User: The target is a DUF952 domain protein from Sordariomycetes: MPAPKAIPKYVYKIVDSEPASPLPDAYPLSDLDKHDGFVHLSTSWQVPITADLFFTGHTTLHLIKIRLAPLESQVKWDDPPNDNDGCPHLYGNFGAADVESVERFERSGGEGQSRKSWKEVFASSGWLE

The starting design is a 63-residue minibinder: PIFTEEEVEEIFKEMRESGEDNLLKIFKKFTEEELEDLAEVAFEYDPLLGGHIQRYINKDFRQ

Backbone model:
Amino acid sequence: MPAPKAIPKYVYKIVDSEPASPLPDAYPLSDLDKHDGFVHLSTSWQVPITADLFFTGHTTLHLIKIRLAPLESQVKWDDPPNDNDGCPHLYGNFGAADVESVERFERSGGEGQSRKSWKEVFASSGWLE
Amino acid sequence: PIFTEEEVEEIFKEMRESGEDNLLKIFKKFTEEELEDLAEVAFEYDPLLGGHIQRYINKDFRQ
């Protein structure tokens, strides 16, 4: 279960509802994260994959950019079964002190037709690093 | 096979619209045997989805 060769500066939480502003000191765990026992996070290159896999009907997403270094000792890099780079799973939690910023992403166009994939939406983002 | 190709497509469509956090509600609809079949199909081209299904199987049935 390999960590990426170059450890990223940031990891991201994908949510479909606007996060509280200000962010809480401890971010609320989703039912999925509670069940699995870790917070599901993504690297910048994994974000489009996850978004296009689980958010196919969504037109607005919010990404929470999280500084990895302070949390790194609590992160395990678990593979998808096909030997891709591991996904960052945080065995702990994060909160406002860990967050660099939050960004909203919208995809325009009529529903179902001509709508860009999330991969296309994210391709031009300099904020995802 | 437990599911036809059409049934698998409908099931995965619901999962792909789940927003990830709603996967548990979908998984609860199925037996262990059904989920094992779905995981096998998912791993062929949706390894993140396969991983979610397998974790659910391991946590809810393997204790």

How does it sit?

Model: The binder's Glu20, Leu23, Leu48, Leu49 and His52 gather around target Phe54. Its first helix and the following loop hydrogen-bond to the backbone there, while its fourth helix reaches target His35 and Asp36. All structures and outcomes here are computed, not measured.

User: What happens with binder Asp21 to Asn?

Model: Asp21 hydrogen-bonds to target Ser30, near the like-charged target Asp33. The replacement is predicted to be harmful. Asn keeps the bond and removes the repulsion, so the contacts don't explain this.

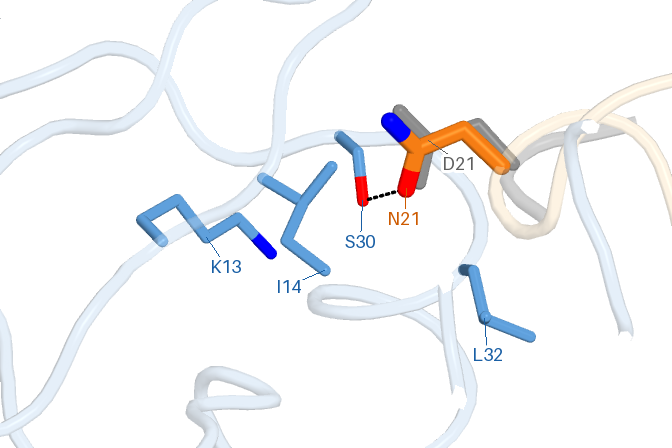
Asp21 to Asn, with the old side chain gray, the new one orange, and target residues, including Ser30 and Leu32, blue. Only one of the repeated predictions is pictured each time, with dashes for its possible hydrogen bonds; a bond that most other predictions lack is treated as absent in the text.

User: And binder Leu23 to Tyr?

Model: Leu23 rests against target Phe54. Tyr is predicted to be very harmful, leaving no reliable placement. Its larger, polar ring probably doesn't fit.

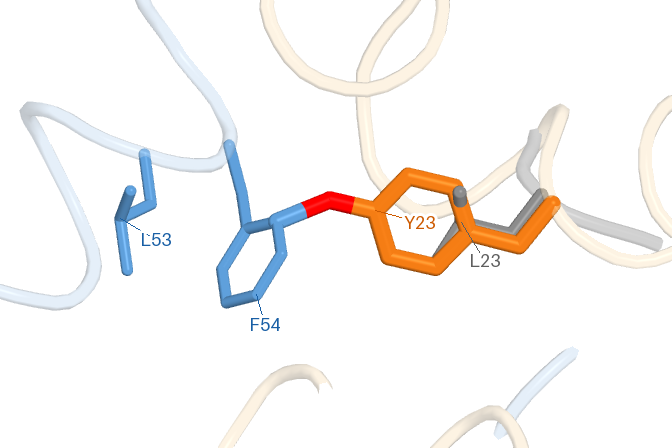
Leu23 to Tyr beside target Leu53 and Phe54.

User: Pro47 touches target Asn82. What about Pro47 to Leu?

Model: That is predicted to be harmless, without benefit. Leu makes the same contact, suggesting proline's ring is dispensable.

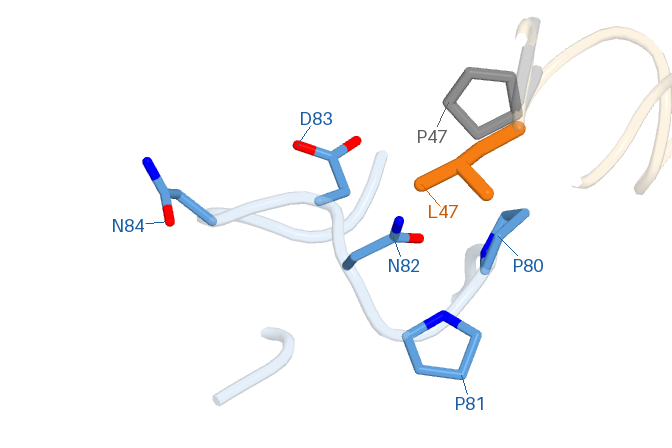
Pro47 to Leu near target Pro81 and Asn82.

User: Glu20 lies against target Leu32, Phe54 and Phe55. Glu20 to Tyr?

Model: The mutant is predicted to be harmful. Tyr also reaches target Thr50, and binder Arg55 gains a salt bridge to target Asp79, so the contacts leave the setback unexplained.

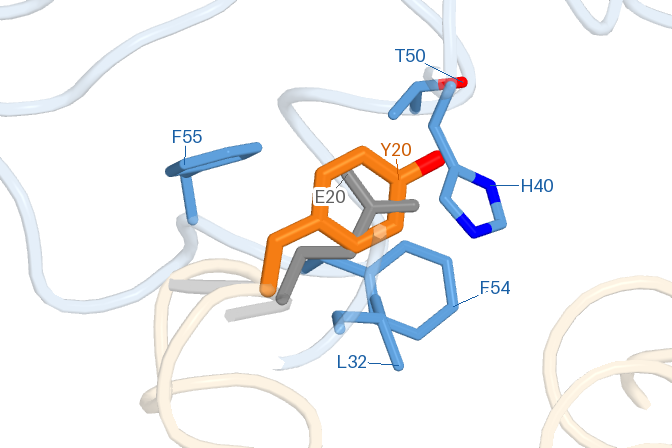
Glu20 to Tyr among target Leu32, Thr50, Phe54 and Phe55.

User: Asp46 touches target Leu53. How about Asp46 to Glu?

Model: The prediction is neutral. Glu still meets Leu53, and probably changes little because it keeps a charge beside that nonpolar side chain.

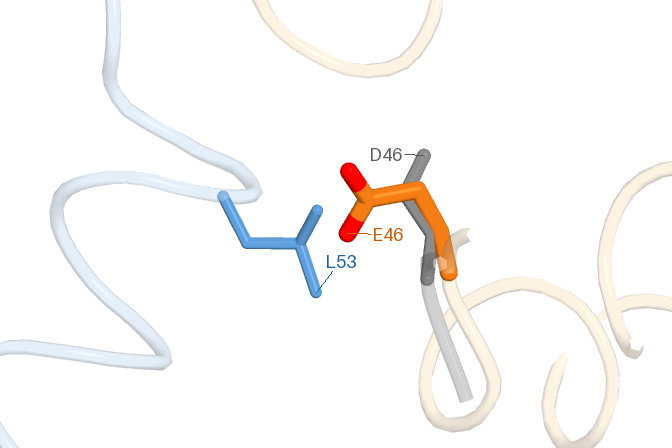
Asp46 to Glu beside target Leu53.

User: And binder Arg16 to Val?

Model: Arg16 leans on target Leu53, and its backbone hydrogen-bonds to target Phe55 and Thr56. Val is predicted to be severely harmful, with no dependable pose. A short, branched side chain may lose the packing and distort that backbone.

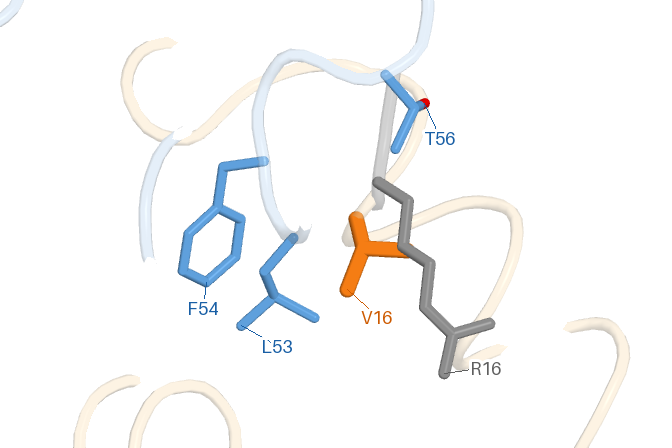
Arg16 to Val near target Leu53, Phe54 and Thr56.

User: Lys59 lies along target His35 and Asp36. Lys59 to Tyr?

Model: It is predicted to be harmful. Tyr keeps His35 but loses Asp36, which probably prefers a positive neighbour.

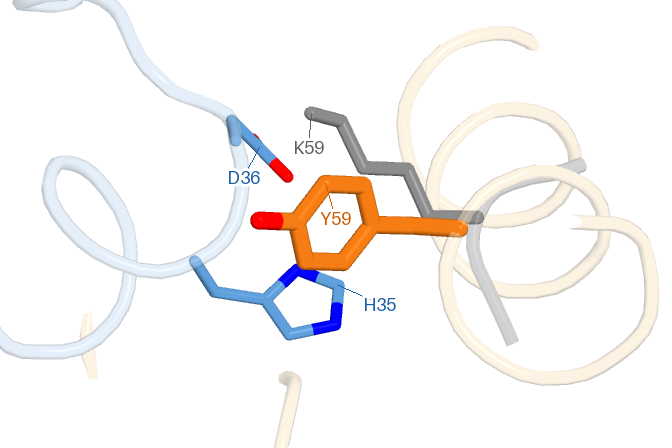
Lys59 to Tyr with target His35 and Asp36.

User: What about combining binder Glu17 to Ser, Glu20 to Leu, Leu48 to Ile and Arg55 to Tyr?

Model: On the target, Glu17 grazes the Thr56 loop, Glu20 and Leu48 flank Phe54, and Arg55 touches Phe38 and salt-bridges Asp36. Together the replacements are predicted to be harmful. Ile48 adds target Pro80, but Tyr55 loses the salt bridge, a possible cause that isn't isolated.

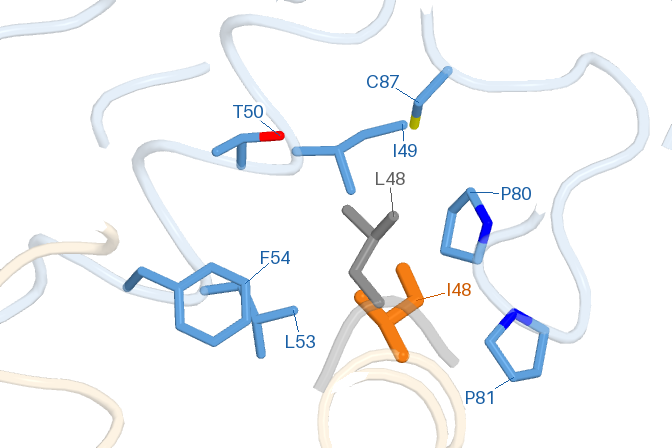
Leu48 to Ile near target Leu53, Phe54 and Pro80.

User: Binder Gly51 has no consistent target contact. Gly51 to Phe?

Model: This is predicted to be helpful, and the mutant replaces the starting design as the current lead. The ring settles on target Asp79 and Pro80, while binder Arg55 switches its salt bridge from target Asp36 to Asp79. Covering that surface apparently outweighs Leu48 leaving target Phe54 and His52 leaving target His40.

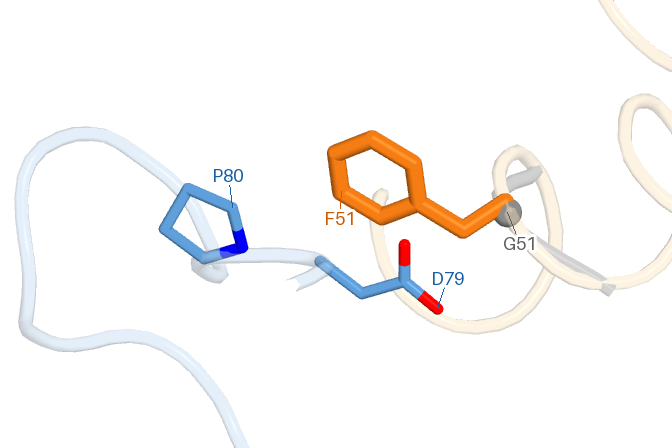
Gly51 to Phe beside target Asp79 and Pro80.

User: And binder Met15 to Tyr, Leu24 to His, Leu48 to Arg and Arg55 to His?

Model: Met15 skims target Phe54; Leu24 meets target Asp31, Leu32 and His35; Leu48 touches target Leu53 and Pro81; Arg55 pairs with target Asp79. The set is predicted to be very harmful, and its placement is uncertain. Polar groups replacing packed leucines may contribute.

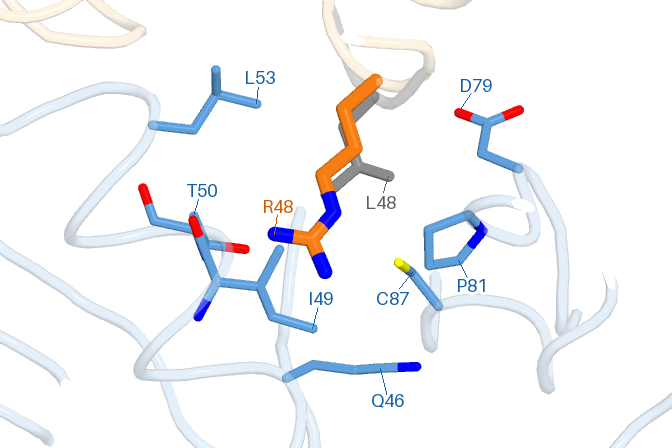
Leu48 to Arg, overlaid on the earlier pose, near target Leu53 and Pro81.

User: What does Asp21 to Leu do, at the contact with target Ser30?

Model: It is predicted to be severely harmful, with no convincing pose. Leu's side chain cannot hydrogen-bond, which may be why it fares worse than Asn.

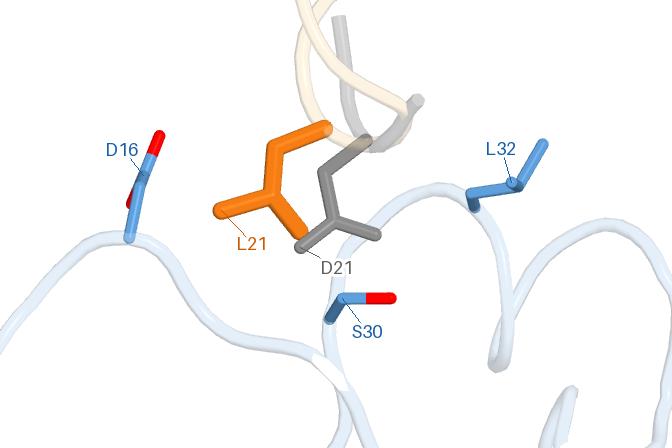
Asp21 to Leu, overlaid on the earlier pose, near target Ser30 and Leu32.

User: How about binder Ser18 to Asn, Pro47 to Ala, Leu49 to Ser and Phe51 to His?

Model: Ser18 and Pro47 only brush the target, whereas Leu49 presses on target Phe54 and Phe51 on target Asp79 and Pro80. This mutant is predicted to be very harmful. No clear pose emerges, perhaps because nonpolar packing is lost at both sites.

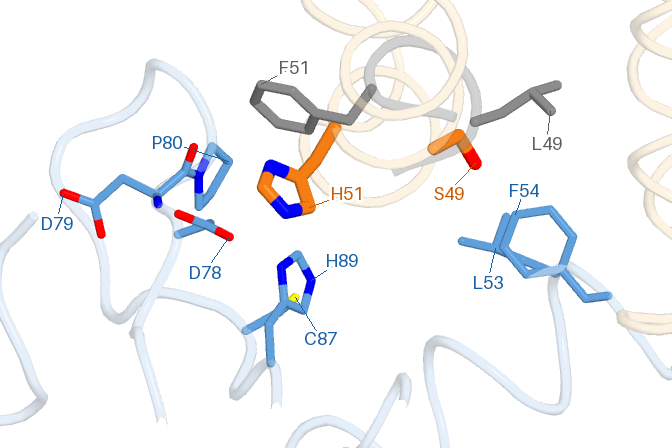
Phe51 to His and Leu49 to Ser near target Phe54, Asp79 and Pro80.

User: And Asp46 to Leu, against target Leu53?

Model: Leu is predicted to be helpful and joins Phe51 in the current lead. It keeps that contact, binder Arg16 gains hydrogen bonds to the backbone of target Asp52 and Leu53, and Leu48 regains target Phe54. A nonpolar partner likely suits Leu53 better than either acid.

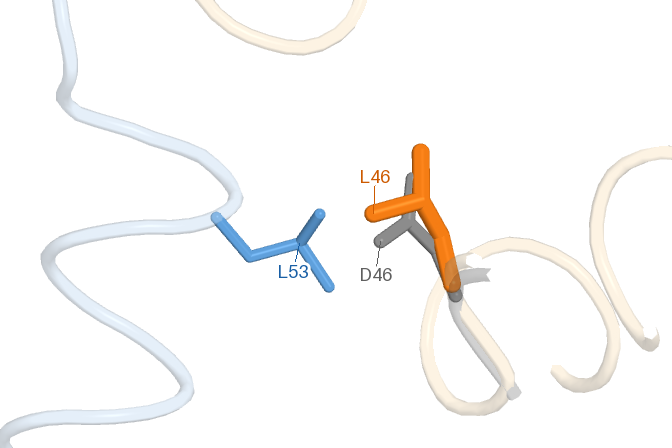
Asp46 to Leu beside target Leu53.

User: What about binder Ser18 to Thr, Leu23 to Lys, Leu48 to Glu and Phe51 to Ile?

Model: Ser18 is peripheral, both leucines touch target Phe54, and Phe51 covers target Pro80. The combination is predicted to be severely harmful and can't be placed reliably. Burying charges near Phe54 is a plausible cause, though not separately tested.

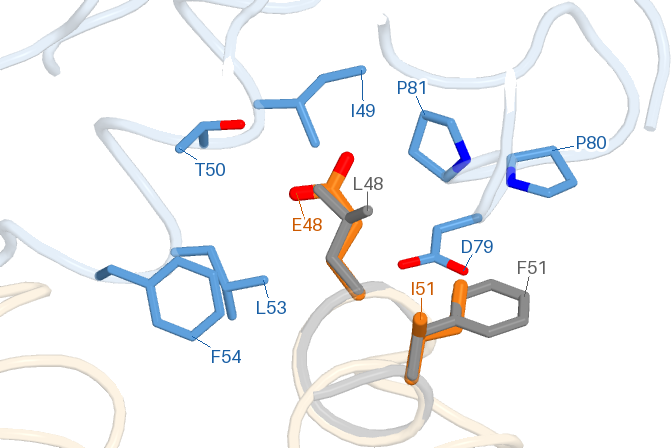
Leu48 to Glu and Phe51 to Ile, overlaid on the earlier pose, near target Phe54 and Pro80.

User: Leu48 touches target Leu53, Phe54 and Pro81. Leu48 to Tyr?

Model: It is predicted to be harmless but no better, so Leu stays. Tyr additionally reaches target Ile49 and Cys87, suggesting spare room that brings little reward when filled.

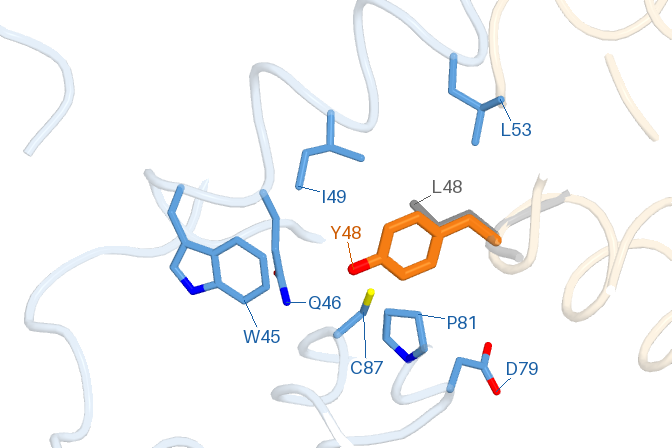
Leu48 to Tyr among target Ile49, Leu53, Pro81 and Cys87.

User: And Asp21 to Met, again at target Ser30?

Model: Met is predicted to be very harmful, leaving the pose unresolved. With Asn and Leu, this suggests the position needs a short hydrogen-bonding group, preferably a carboxylate.

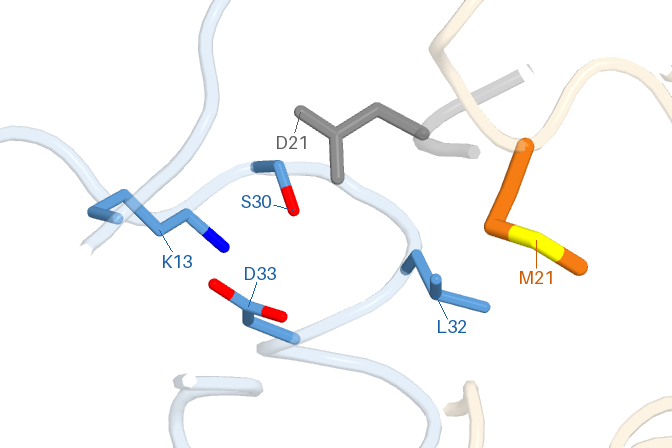
Asp21 to Met, overlaid on the earlier pose, near target Ser30 and Asp33.

User: What about binder Glu17 to Ala, Glu20 to Ile, Leu46 to Phe and Asp60 to Asn?

Model: Glu17 grazes the target's Thr56 loop, Glu20 meets target Phe54 and Phe55, Leu46 touches target Leu53, and Asp60 hydrogen-bonds to target His35. The set is predicted to be helpful, and all four enter the current lead. Those contacts largely persist, and binder His52 regains target His40. Shedding negative charge against an acidic target may help, but no single replacement can be credited.

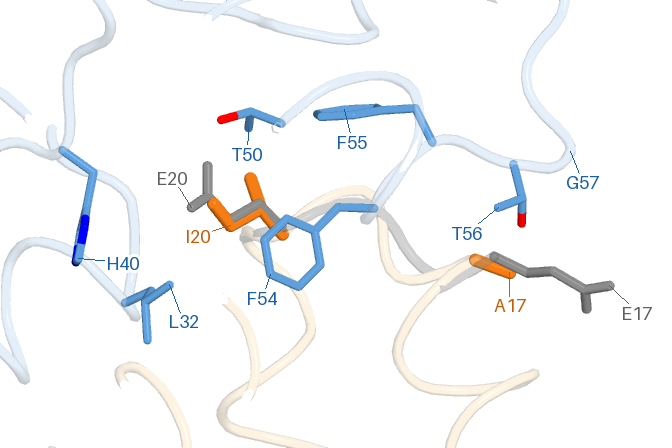
Glu20 to Ile and Glu17 to Ala near target Phe54, Phe55 and Thr56.

User: And binder Asp21 to Met, Leu24 to Phe, Phe46 to Tyr and Phe51 to Asp?

Model: Their target partners include Ser30, Leu32, Leu53 and Asp79, respectively. The mutant is predicted to be severely harmful, without a trustworthy pose. Met21 alone had that effect and may suffice, although Asp51 could also repel target Asp79.

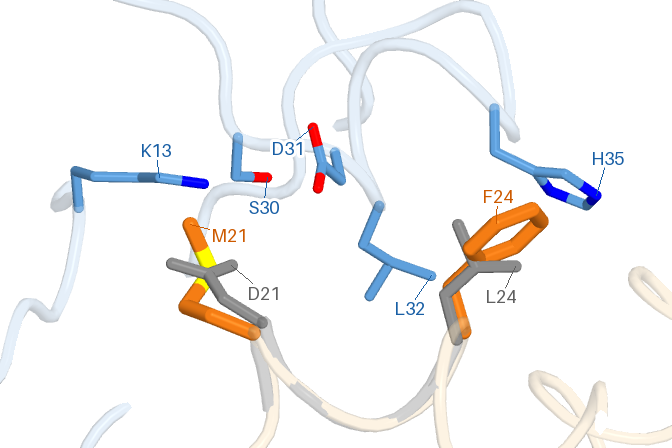
Asp21 to Met and Leu24 to Phe, overlaid on the earlier pose, near target Ser30, Leu32 and His35.

User: Which design is best overall?

Model: The current lead, carrying Ala17, Ile20, Phe46, Phe51 and Asn60, is predicted to be far better than the start, with a confidently modelled interface: PIFTEEEVEEIFKEMRASGIDNLLKIFKKFTEEELEDLAEVAFEYFPLLGFHIQRYINKNFRQ

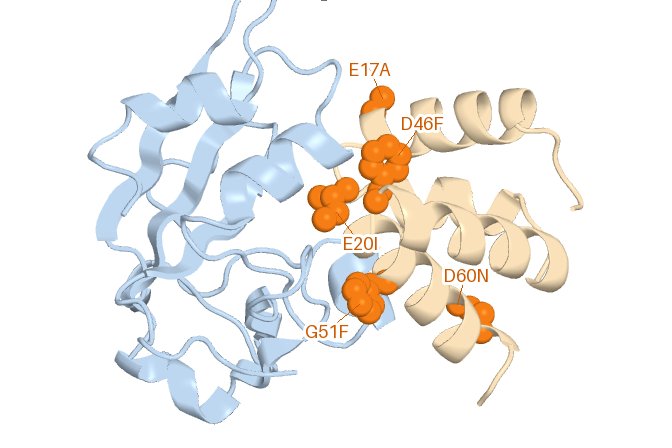
The final complex, with the target pale blue, the binder pale orange, and side chains differing from the start as orange spheres.

User: What does this target want from a binder?

Model: The predictions favor nonpolar side chains at binder positions 20, 23, 46, 48 and 49 around target Leu53, Phe54 and Phe55, plus Phe51 over target Asp79 and Pro80. Arg16 and Gly19 hold the target's backbone, and Leu24 rests on its Leu32 helix. Around these, they favor Asp21 at target Ser30, a hydrogen-bonding residue 60 at target His35, and positive Arg55 and Lys59 by the target's aspartates.

They disfavor nonpolar residues at binder position 21, Val at 16, and Tyr at 20, 23 or 59. Combined mutants suggest, less firmly, avoiding charged or small polar replacements for the packed leucines.